The target was a heavy-metal-associated protein from Halomicrobium.

Target sequence: MSKFIIDVDGMVCRNCEEMVEEEIANQCCIETVAADAPADEVAVAGPVSAIESVVETIESLGYTVED

Starting nanobody, numbered sequentially along the chain: QVQLQESGGGLVAAGGSLRLSCAASGNIAGVSSMGWYRQAPGKERELVASIVSNRKKVYADSVKGRFTISRDNAKNTVYLAMASLKPEDTAVYYCAAFESERDPDTGVPYPVAAYWGQGTQVTVSS

The two are predicted to dock like this:
């Protein structure tokens, strides 16, 4: 289990944070997720095997994962 | 079938900097992510930083803002620039590469193979 941070552009309100959190939390084996729109970050606790899926989920919602 | 060659570890004073390199060779067409992991004595191996889909960067919360991962796609090499090093960063650092496939029904990527380097020691003196 790892705690990792993803830089995300485009989240502008609490509804955006909640949508991101809900979609990531629905994935297998995610323990916690917290989206912080003012910080442009999503923090996830989960298996490292989920990293690619989490990144793709964020982009599928229309937000940009920063390089 | 993927070989990983690490370099750049060593001893450094607290507050110092190091840069790790990992060159990948072999059958790398299926590799979807590369990154750095570390293992300190008595602890489990943990994520440090990863590049997924060849450009998207993910960091452990403990190194965010201090470490930078980057990739030279032409050389199939990933780098970890480590700054503001602390004694807590002392560990063996491993390069890893992962192959993923997609579930044909959902499109969700899942890992099917992992490749690891031999590790390089980083020691941060106080």
């Amino acid at each position: 289990m790892s705690k990792f941070i993803i830089d995300v552009d485009g989240m502008v309100c609490r509804n955006c944070e909640e949508m991101v959190e809900e979609e990531i939390a629905n994935q297998c084996c995610i323990e916690t997720v917290a989206a912080d729109a003012p910080a442009d970050e999503v923090a996830v606790a989960g298996p490292v095997s989920a990293i690619e899926s989490v990144v793709e989920t964020i982009e599928s919602l229309g937000y940009t994962v920063e390089d | 079938q993927v070989q990983l060659q690490e370099s750049g570890g060593g001893l450094v004073a607290a507050g110092g900097s190091l840069r790790l390199s990992c060159a990948a060779s072999g059958n790398i067409a299926g590799v979807s992510s590369m990154g750095w992991y570390r293992q300190a004595p008595g602890k489990e191996r943990e994520l440090v930083a990863s590049i997924v889909s060849n450009r998207k960067k993910v960091y452990a919360d403990s190194v965010k803002g201090r470490f930078t991962i980057s990739r030279d796609n032409a050389k199939n090499t990933v780098y970890l620039a480590m700054a503001s090093l602390k004694p807590e960063d002392t560990a063996v650092y491993y390069c890893a590469a992962f192959e993923s496939e997609r579930d044909p029904d959902t499109g969700v990527p899942y890992p099917v193979a992992a490749y690891w380097g031999q590790g390089t020691q980083v020691t941060v003196s106080s």

All structures and binding effects described here came from computation, and none was measured.

## Mutant 1: Y59F and P109Q

In the binder's CDR2, Tyr59 formed a backbone-to-backbone hydrogen bond with the target's Ile5, while Pro109 in CDR3 rested against the target's helical residues Glu52, Ser53 and Glu56. Together, Y59F and P109Q were predicted to weaken binding greatly. The mutant could not be placed reliably on the target. Phenylalanine can make the same backbone bond, so losing the rigid proline seemed the likelier cause, though neither mutation was tested alone.

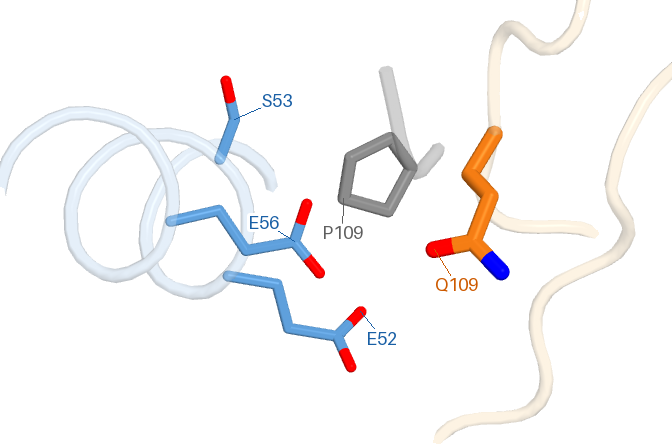
P109Q overlaid on the earlier pose, with the old side chain in gray, the new one in orange, and the target's Glu52, Ser53 and Glu56 in blue. Throughout, dashed lines are the polar contacts of just the one model drawn; the description keeps to bonds found in a majority of the models.

## Mutant 2: K56F and P109I

The binder's Lys56, in CDR2, lay against the target's Val55 and Val65 and formed a salt bridge with its Glu59. K56F was combined with P109I at the helix-facing proline. Predicted affinity decreased sharply, and no dependable binding mode emerged. Both replacements were hydrophobic, but they offered neither lysine's charge nor proline's backbone constraint, and either loss could have mattered.

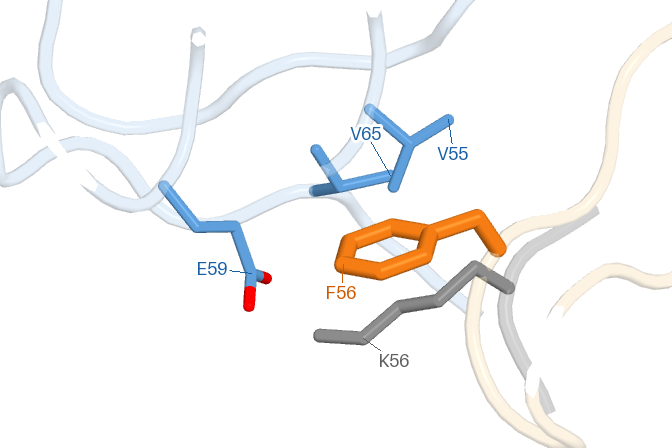
K56F superimposed on the earlier pose, with the target's Val55, Glu59 and Val65.

## Mutant 3: R55L and S100V

R55L replaced a CDR2 arginine that only grazed the target's Asp67, and S100V a CDR3 serine that hydrogen-bonded to the target's Glu52. This mutant was predicted to bind far worse, with its position left uncertain. Valine cannot hydrogen-bond through its side chain, and removing a positive charge may also have hurt against this acidic target.

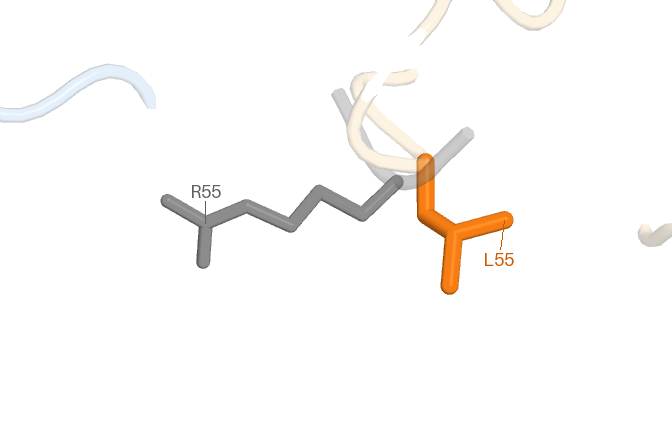
R55L, with no target residue near enough to draw.

## Mutant 4: P109T and P111L

Both mutations removed CDR3 prolines: Pro109 on the target's Glu52, Ser53 and Glu56, and Pro111 on its Ser49. The pair was predicted to destabilize the complex severely. No trustworthy arrangement was found. Because proline restricts the backbone, these residues may have held the loop in a shape that fitted the helix.

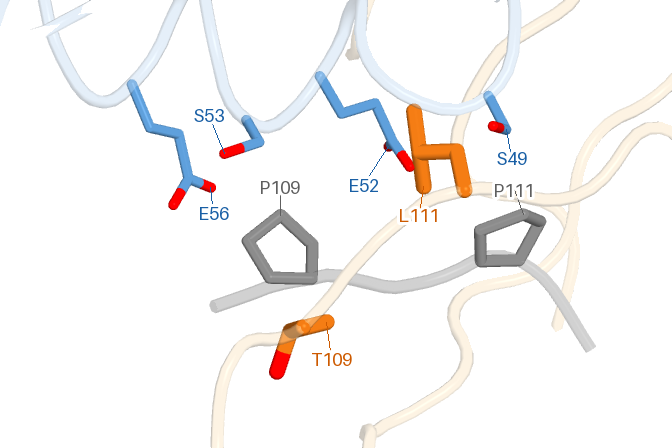
P109T and P111L on the earlier pose, beside the target's Ser49, Glu52, Ser53 and Glu56.

## Mutant 5: A113Y

The binder's Ala113, late in CDR3, had no persistent contact with the target. A113Y was predicted to improve binding, and this mutant became the working design. The tyrosine made no lasting contact either, so the interface did not explain the gain. Its ring might have supported the loop from within the nanobody.

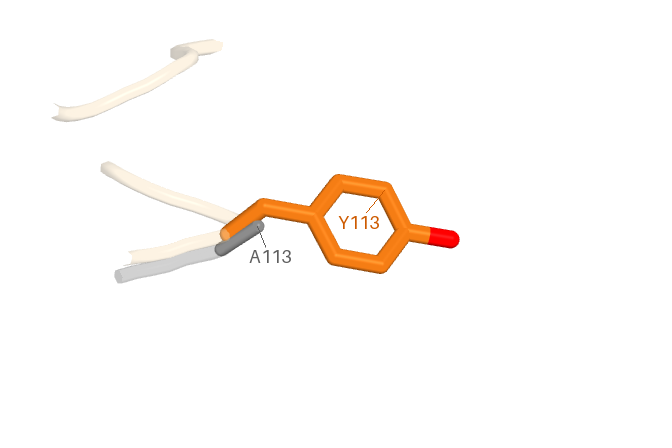
A113Y, with no target residue within drawing range.

## Mutant 6: M34L and K56Y

The binder's Met34, in CDR1, did not engage the target. Lys56 touched the target's Val55 and Val65, paired with Glu59 and, in the working design, hydrogen-bonded to the Val65 backbone. M34L with K56Y was predicted to impair binding substantially. Tyr56 lay against those same target residues but made neither polar bond, while Leu34 remained out of contact. Surface contact alone apparently could not replace lysine's amino group, although M34L may have contributed indirectly.

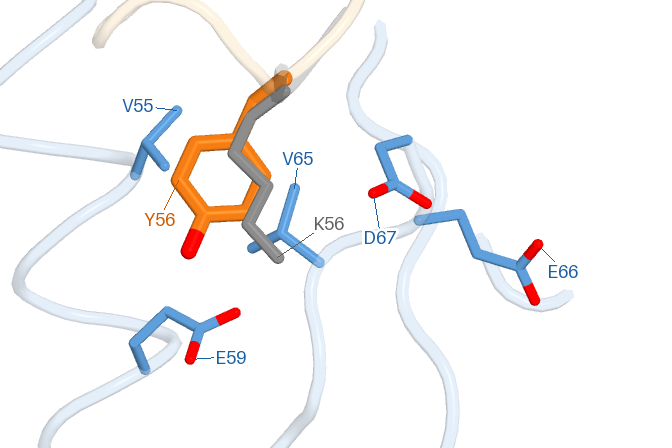
K56Y among the target's Val55, Glu59, Val65, Glu66 and Asp67.

## Mutant 7: K57E and P109M

K57E reversed the charge of a CDR2 lysine lying against the target's Asp67, and P109M replaced the proline on the target's helix. A large decrease in affinity was predicted, and the mutant had no reliable placement. Glutamate beside an aspartate could have been repelled, and flexible methionine may have loosened CDR3.

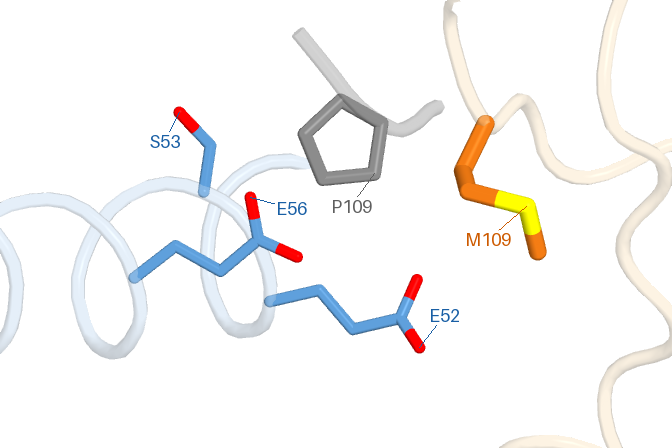
P109M laid over the earlier pose, facing the target's Glu52, Ser53 and Glu56.

## Mutant 8: S100R

This mutation changed only the binder's Ser100, a hydrogen-bond partner of the target's Glu52. S100R was predicted to weaken binding drastically, leaving the binding mode unresolved. Arginine can pair with glutamate in principle, but it is much longer than serine. Along with the valine in mutant 3, this suggested a site that needed a side chain both small and polar.

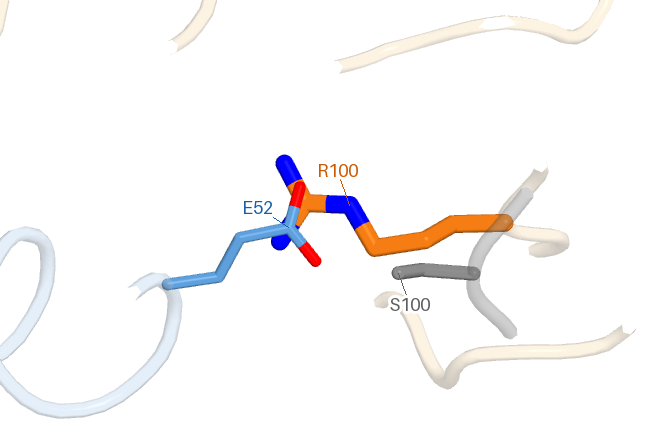
S100R mapped onto the earlier pose, next to the target's Glu52.

## Mutant 9: S32T and P109R

The binder's Ser32, in CDR1, also hydrogen-bonded to the target's Glu52, which Pro109 touched as well. With S32T and P109R, the nanobody was predicted to bind much worse. No credible complex was obtained. Threonine kept a hydroxyl but added a methyl that might have crowded it, and arginine sacrificed the proline ring. Their effects could not be separated.

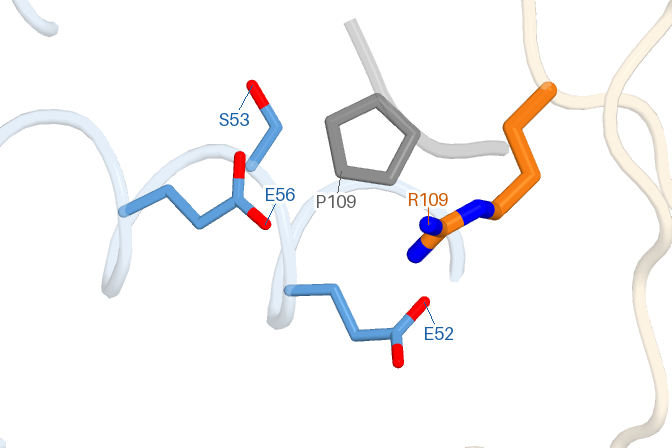
P109R set on the earlier pose, with the target's Glu52, Ser53 and Glu56.

## Mutant 10: S100R and P111Q

S100R again replaced the serine bonded to the target's Glu52, now alongside P111Q at the proline touching the target's Ser49. Predicted affinity fell steeply, and the orientation of the binder was uncertain. Since S100R alone had done the same, the result said little about P111Q except that it offered no rescue.

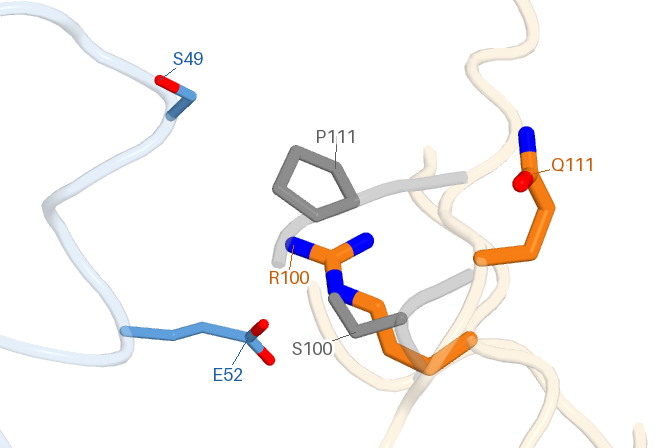
S100R and P111Q overlaid on the earlier pose, near the target's Ser49 and Glu52.

## Mutant 11: S33A

The binder's Ser33, in CDR1, made only marginal contact with the target's Glu52. S33A was predicted to destabilize the complex greatly, and no dependable placement remained. So faint a contact did not account for the size of the effect. The mutation removed just a hydroxyl, which may have helped organize the polar groups around that glutamate.

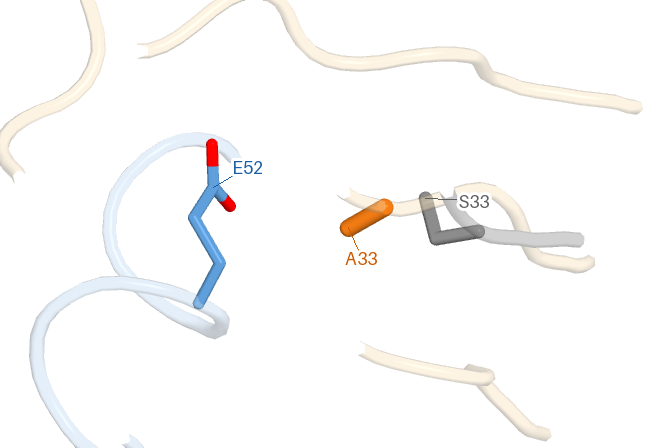
S33A beside the target's Glu52.

## Mutant 12: K56R

K56R kept the positive charge of the lysine that touched the target's Val55, paired with its Glu59 and bonded to its Val65 backbone. The mutation was predicted to impair binding. Arg56 retained the salt bridge and both valine contacts, but the backbone hydrogen bond disappeared, and the binder's Val52 lost touch with the target's Val55. Charge was apparently not enough, and the broader guanidinium group probably fitted less well.

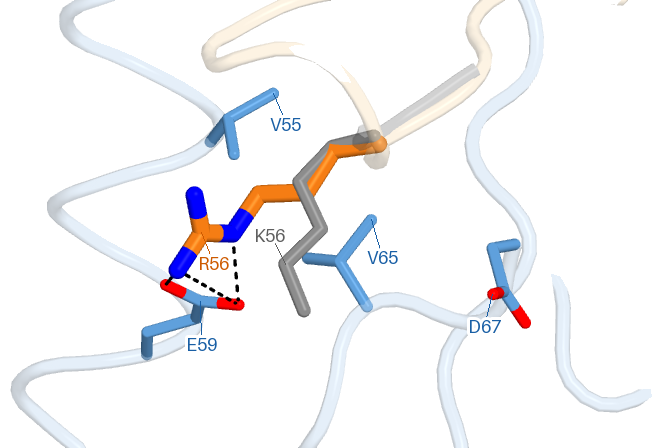
K56R with the target's Val55, Glu59, Val65 and Asp67.

## Mutant 13: S33R and V58N

S33R enlarged the serine at the edge of the target's Glu52. V58N replaced a CDR2 valine nestled against the target's Phe4, Ile6 and Ile51. The combination was predicted to bind far worse and could not be positioned reliably. A polar amide would suit that hydrophobic patch poorly, but S33R also removed the hydroxyl implicated by mutant 11, so either could have been responsible.

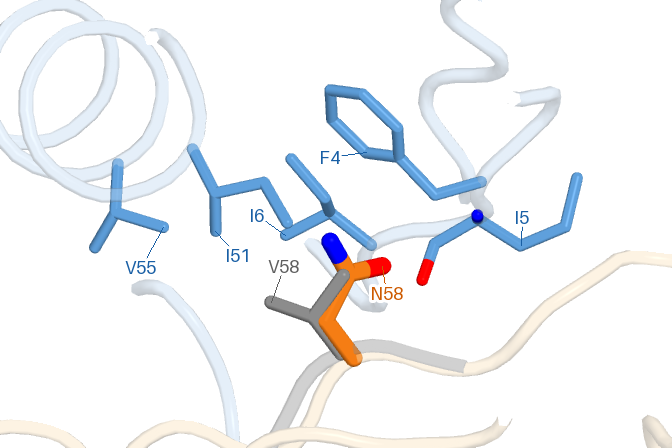
V58N on the earlier pose, among the target's Phe4, Ile5, Ile6, Ile51 and Val55.

## Mutant 14: V108R and A114S

In CDR3, Val108 just brushed the target's Ser53, and Ala114 had no regular target partner. V108R with A114S was predicted to strengthen binding greatly, and both mutations entered the working design. Arg108 reached Gln27 in a target loop, while Ser114 stayed out of contact. Arginine's length and its charge near an acidic surface were plausible reasons, but no new salt bridge appeared and a role for A114S could not be excluded.

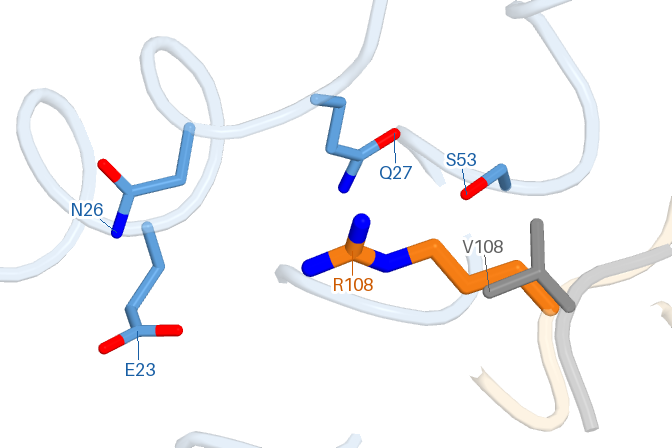
V108R near the target's Glu23, Asn26, Gln27 and Ser53.

## Mutant 15: G30S and N54D

Neither Gly30 in CDR1 nor Asn54 in CDR2 touched the target consistently. With G30S and N54D, predicted affinity increased, and both were carried forward. The new residues also stayed clear of the target, although the binder's framework residue Leu47 gained a contact with the target's Val48. A small change in loop shape or seating may have helped, but the contacts did not show which mutation mattered.

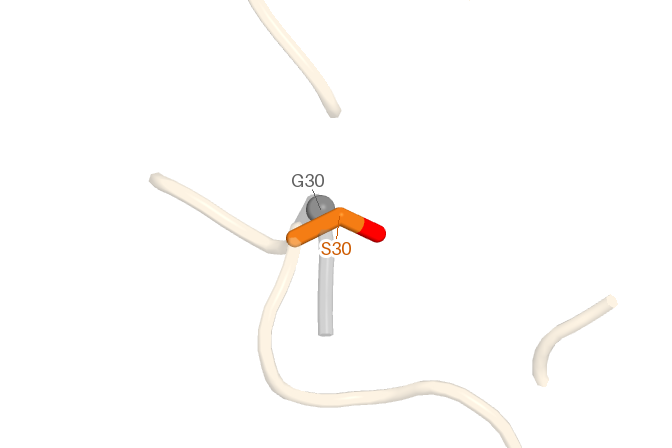
G30S, with no target residue close enough to show.

## Mutant 16: S32Y and K57I

S32Y altered a serine hydrogen-bonded to the target's Glu52, and K57I the lysine against the target's Asp67. These mutations were predicted to impair binding severely, with no trustworthy binding mode. Tyrosine would hold its hydroxyl much farther from the backbone, perhaps overshooting the glutamate, while isoleucine removed a positive charge beside an acidic residue.

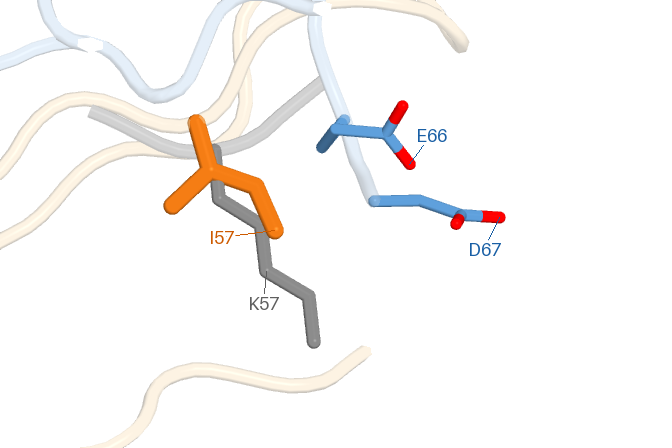
K57I superimposed on the earlier pose, by the target's Glu66 and Asp67.

## Mutant 17: K56A and K57R

The binder's Lys56 lay across the target's Val55, Glu59 and Val65, forming its salt bridge with Glu59, and Lys57 touched the target's Asp67. K56A with K57R was predicted to weaken binding. Ala56 reached only Val55, and Arg57 traded its Asp67 contact for a backbone-to-backbone hydrogen bond with the target's Asp7. In the framework, Lys64 settled against the target's Glu41, but Tyr37 and Leu47 lost their respective contacts with the target's Val48 and Phe4. The binder seemed to have shifted, with the gains failing to offset the lost salt bridge and hydrophobic contacts.

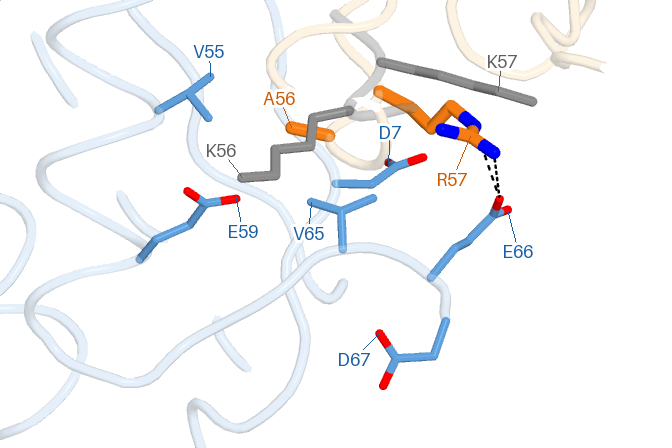
K56A and K57R with the target's Asp7, Val55, Glu59, Val65, Glu66 and Asp67.

## Mutant 18: K57I and R108L

K57I replaced the lysine on the target's Asp67, and R108L the arginine that by then touched the target's Gln27 and Ser53. The mutant was predicted to bind much worse. Ile57 and Leu108 kept the same partners, and only the contact between the binder's Val52 and the target's Val55 was lost. That explained little of so large a drop, but removing both positive charges could have reduced attraction to the acidic target.

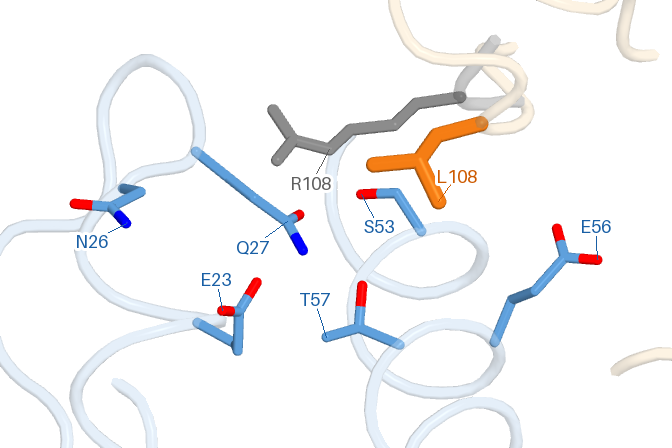
R108L amid the target's Glu23, Asn26, Gln27, Ser53, Glu56 and Thr57.

## What the predictions favored

The best design was mutant 15, carrying G30S, N54D, V108R, A113Y and A114S. It was predicted to bind far better than the starting nanobody, with a confidently modelled interface.

Final sequence: QVQLQESGGGLVAAGGSLRLSCAASGNIASVSSMGWYRQAPGKERELVASIVSDRKKVYADSVKGRFTISRDNAKNTVYLAMASLKPEDTAVYYCAAFESERDPDTGRPYPVYSYWGQGTQVTVSS

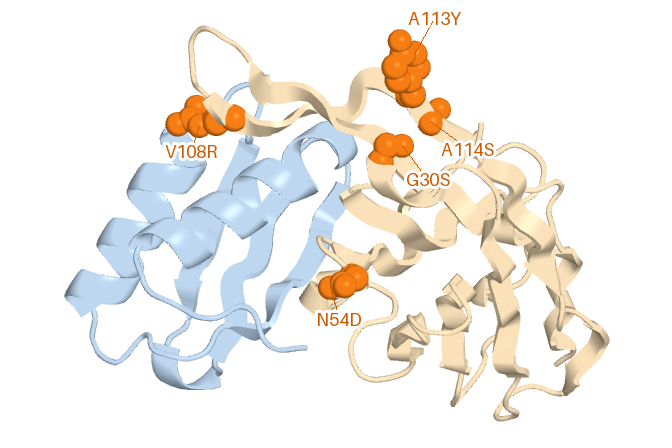
The final complex, with the target in pale blue, the binder in pale orange and the side chains that differ from the start as orange spheres.

On the target's helix, the predictions favored small hydroxyl side chains around Glu52. The binder's Ser32, Ser33 and Ser100 all hydrogen-bonded to it in the final model, and single mutations supported the importance of Ser33 and Ser100. The binder's Pro109 and Pro111 lay along the same helix. Every mutant lacking either fared poorly, although each carried a second mutation.

Positive side chains suited the surrounding acidic surface. Lysine was preferred at binder position 56, opposite the target's Glu59, even over arginine. The binder's Lys57 touched the target's Asp67, and Arg108 reached its Gln27 and Ser53. The binder's Arg102 paired with the target's Glu56, and Lys64 with its Asp7 and Glu41, though neither was varied.

The binder's hydrophobic Tyr37, Leu47, Val52 and Val58 covered the target's Phe4, Ile6, Val48, Ile51 and Val55. Beside them, the binder's Tyr59 and Asp61 made backbone bonds to the target strand at Ile5 and Lys3.

Overall, the predictions favored preserving this core and making changes at or beyond its rim, including Tyr113. They argued against enlarging the binder's contact serines or removing their hydroxyls, replacing the contact prolines, putting a polar group at position 58, or giving up the positive charges facing the target.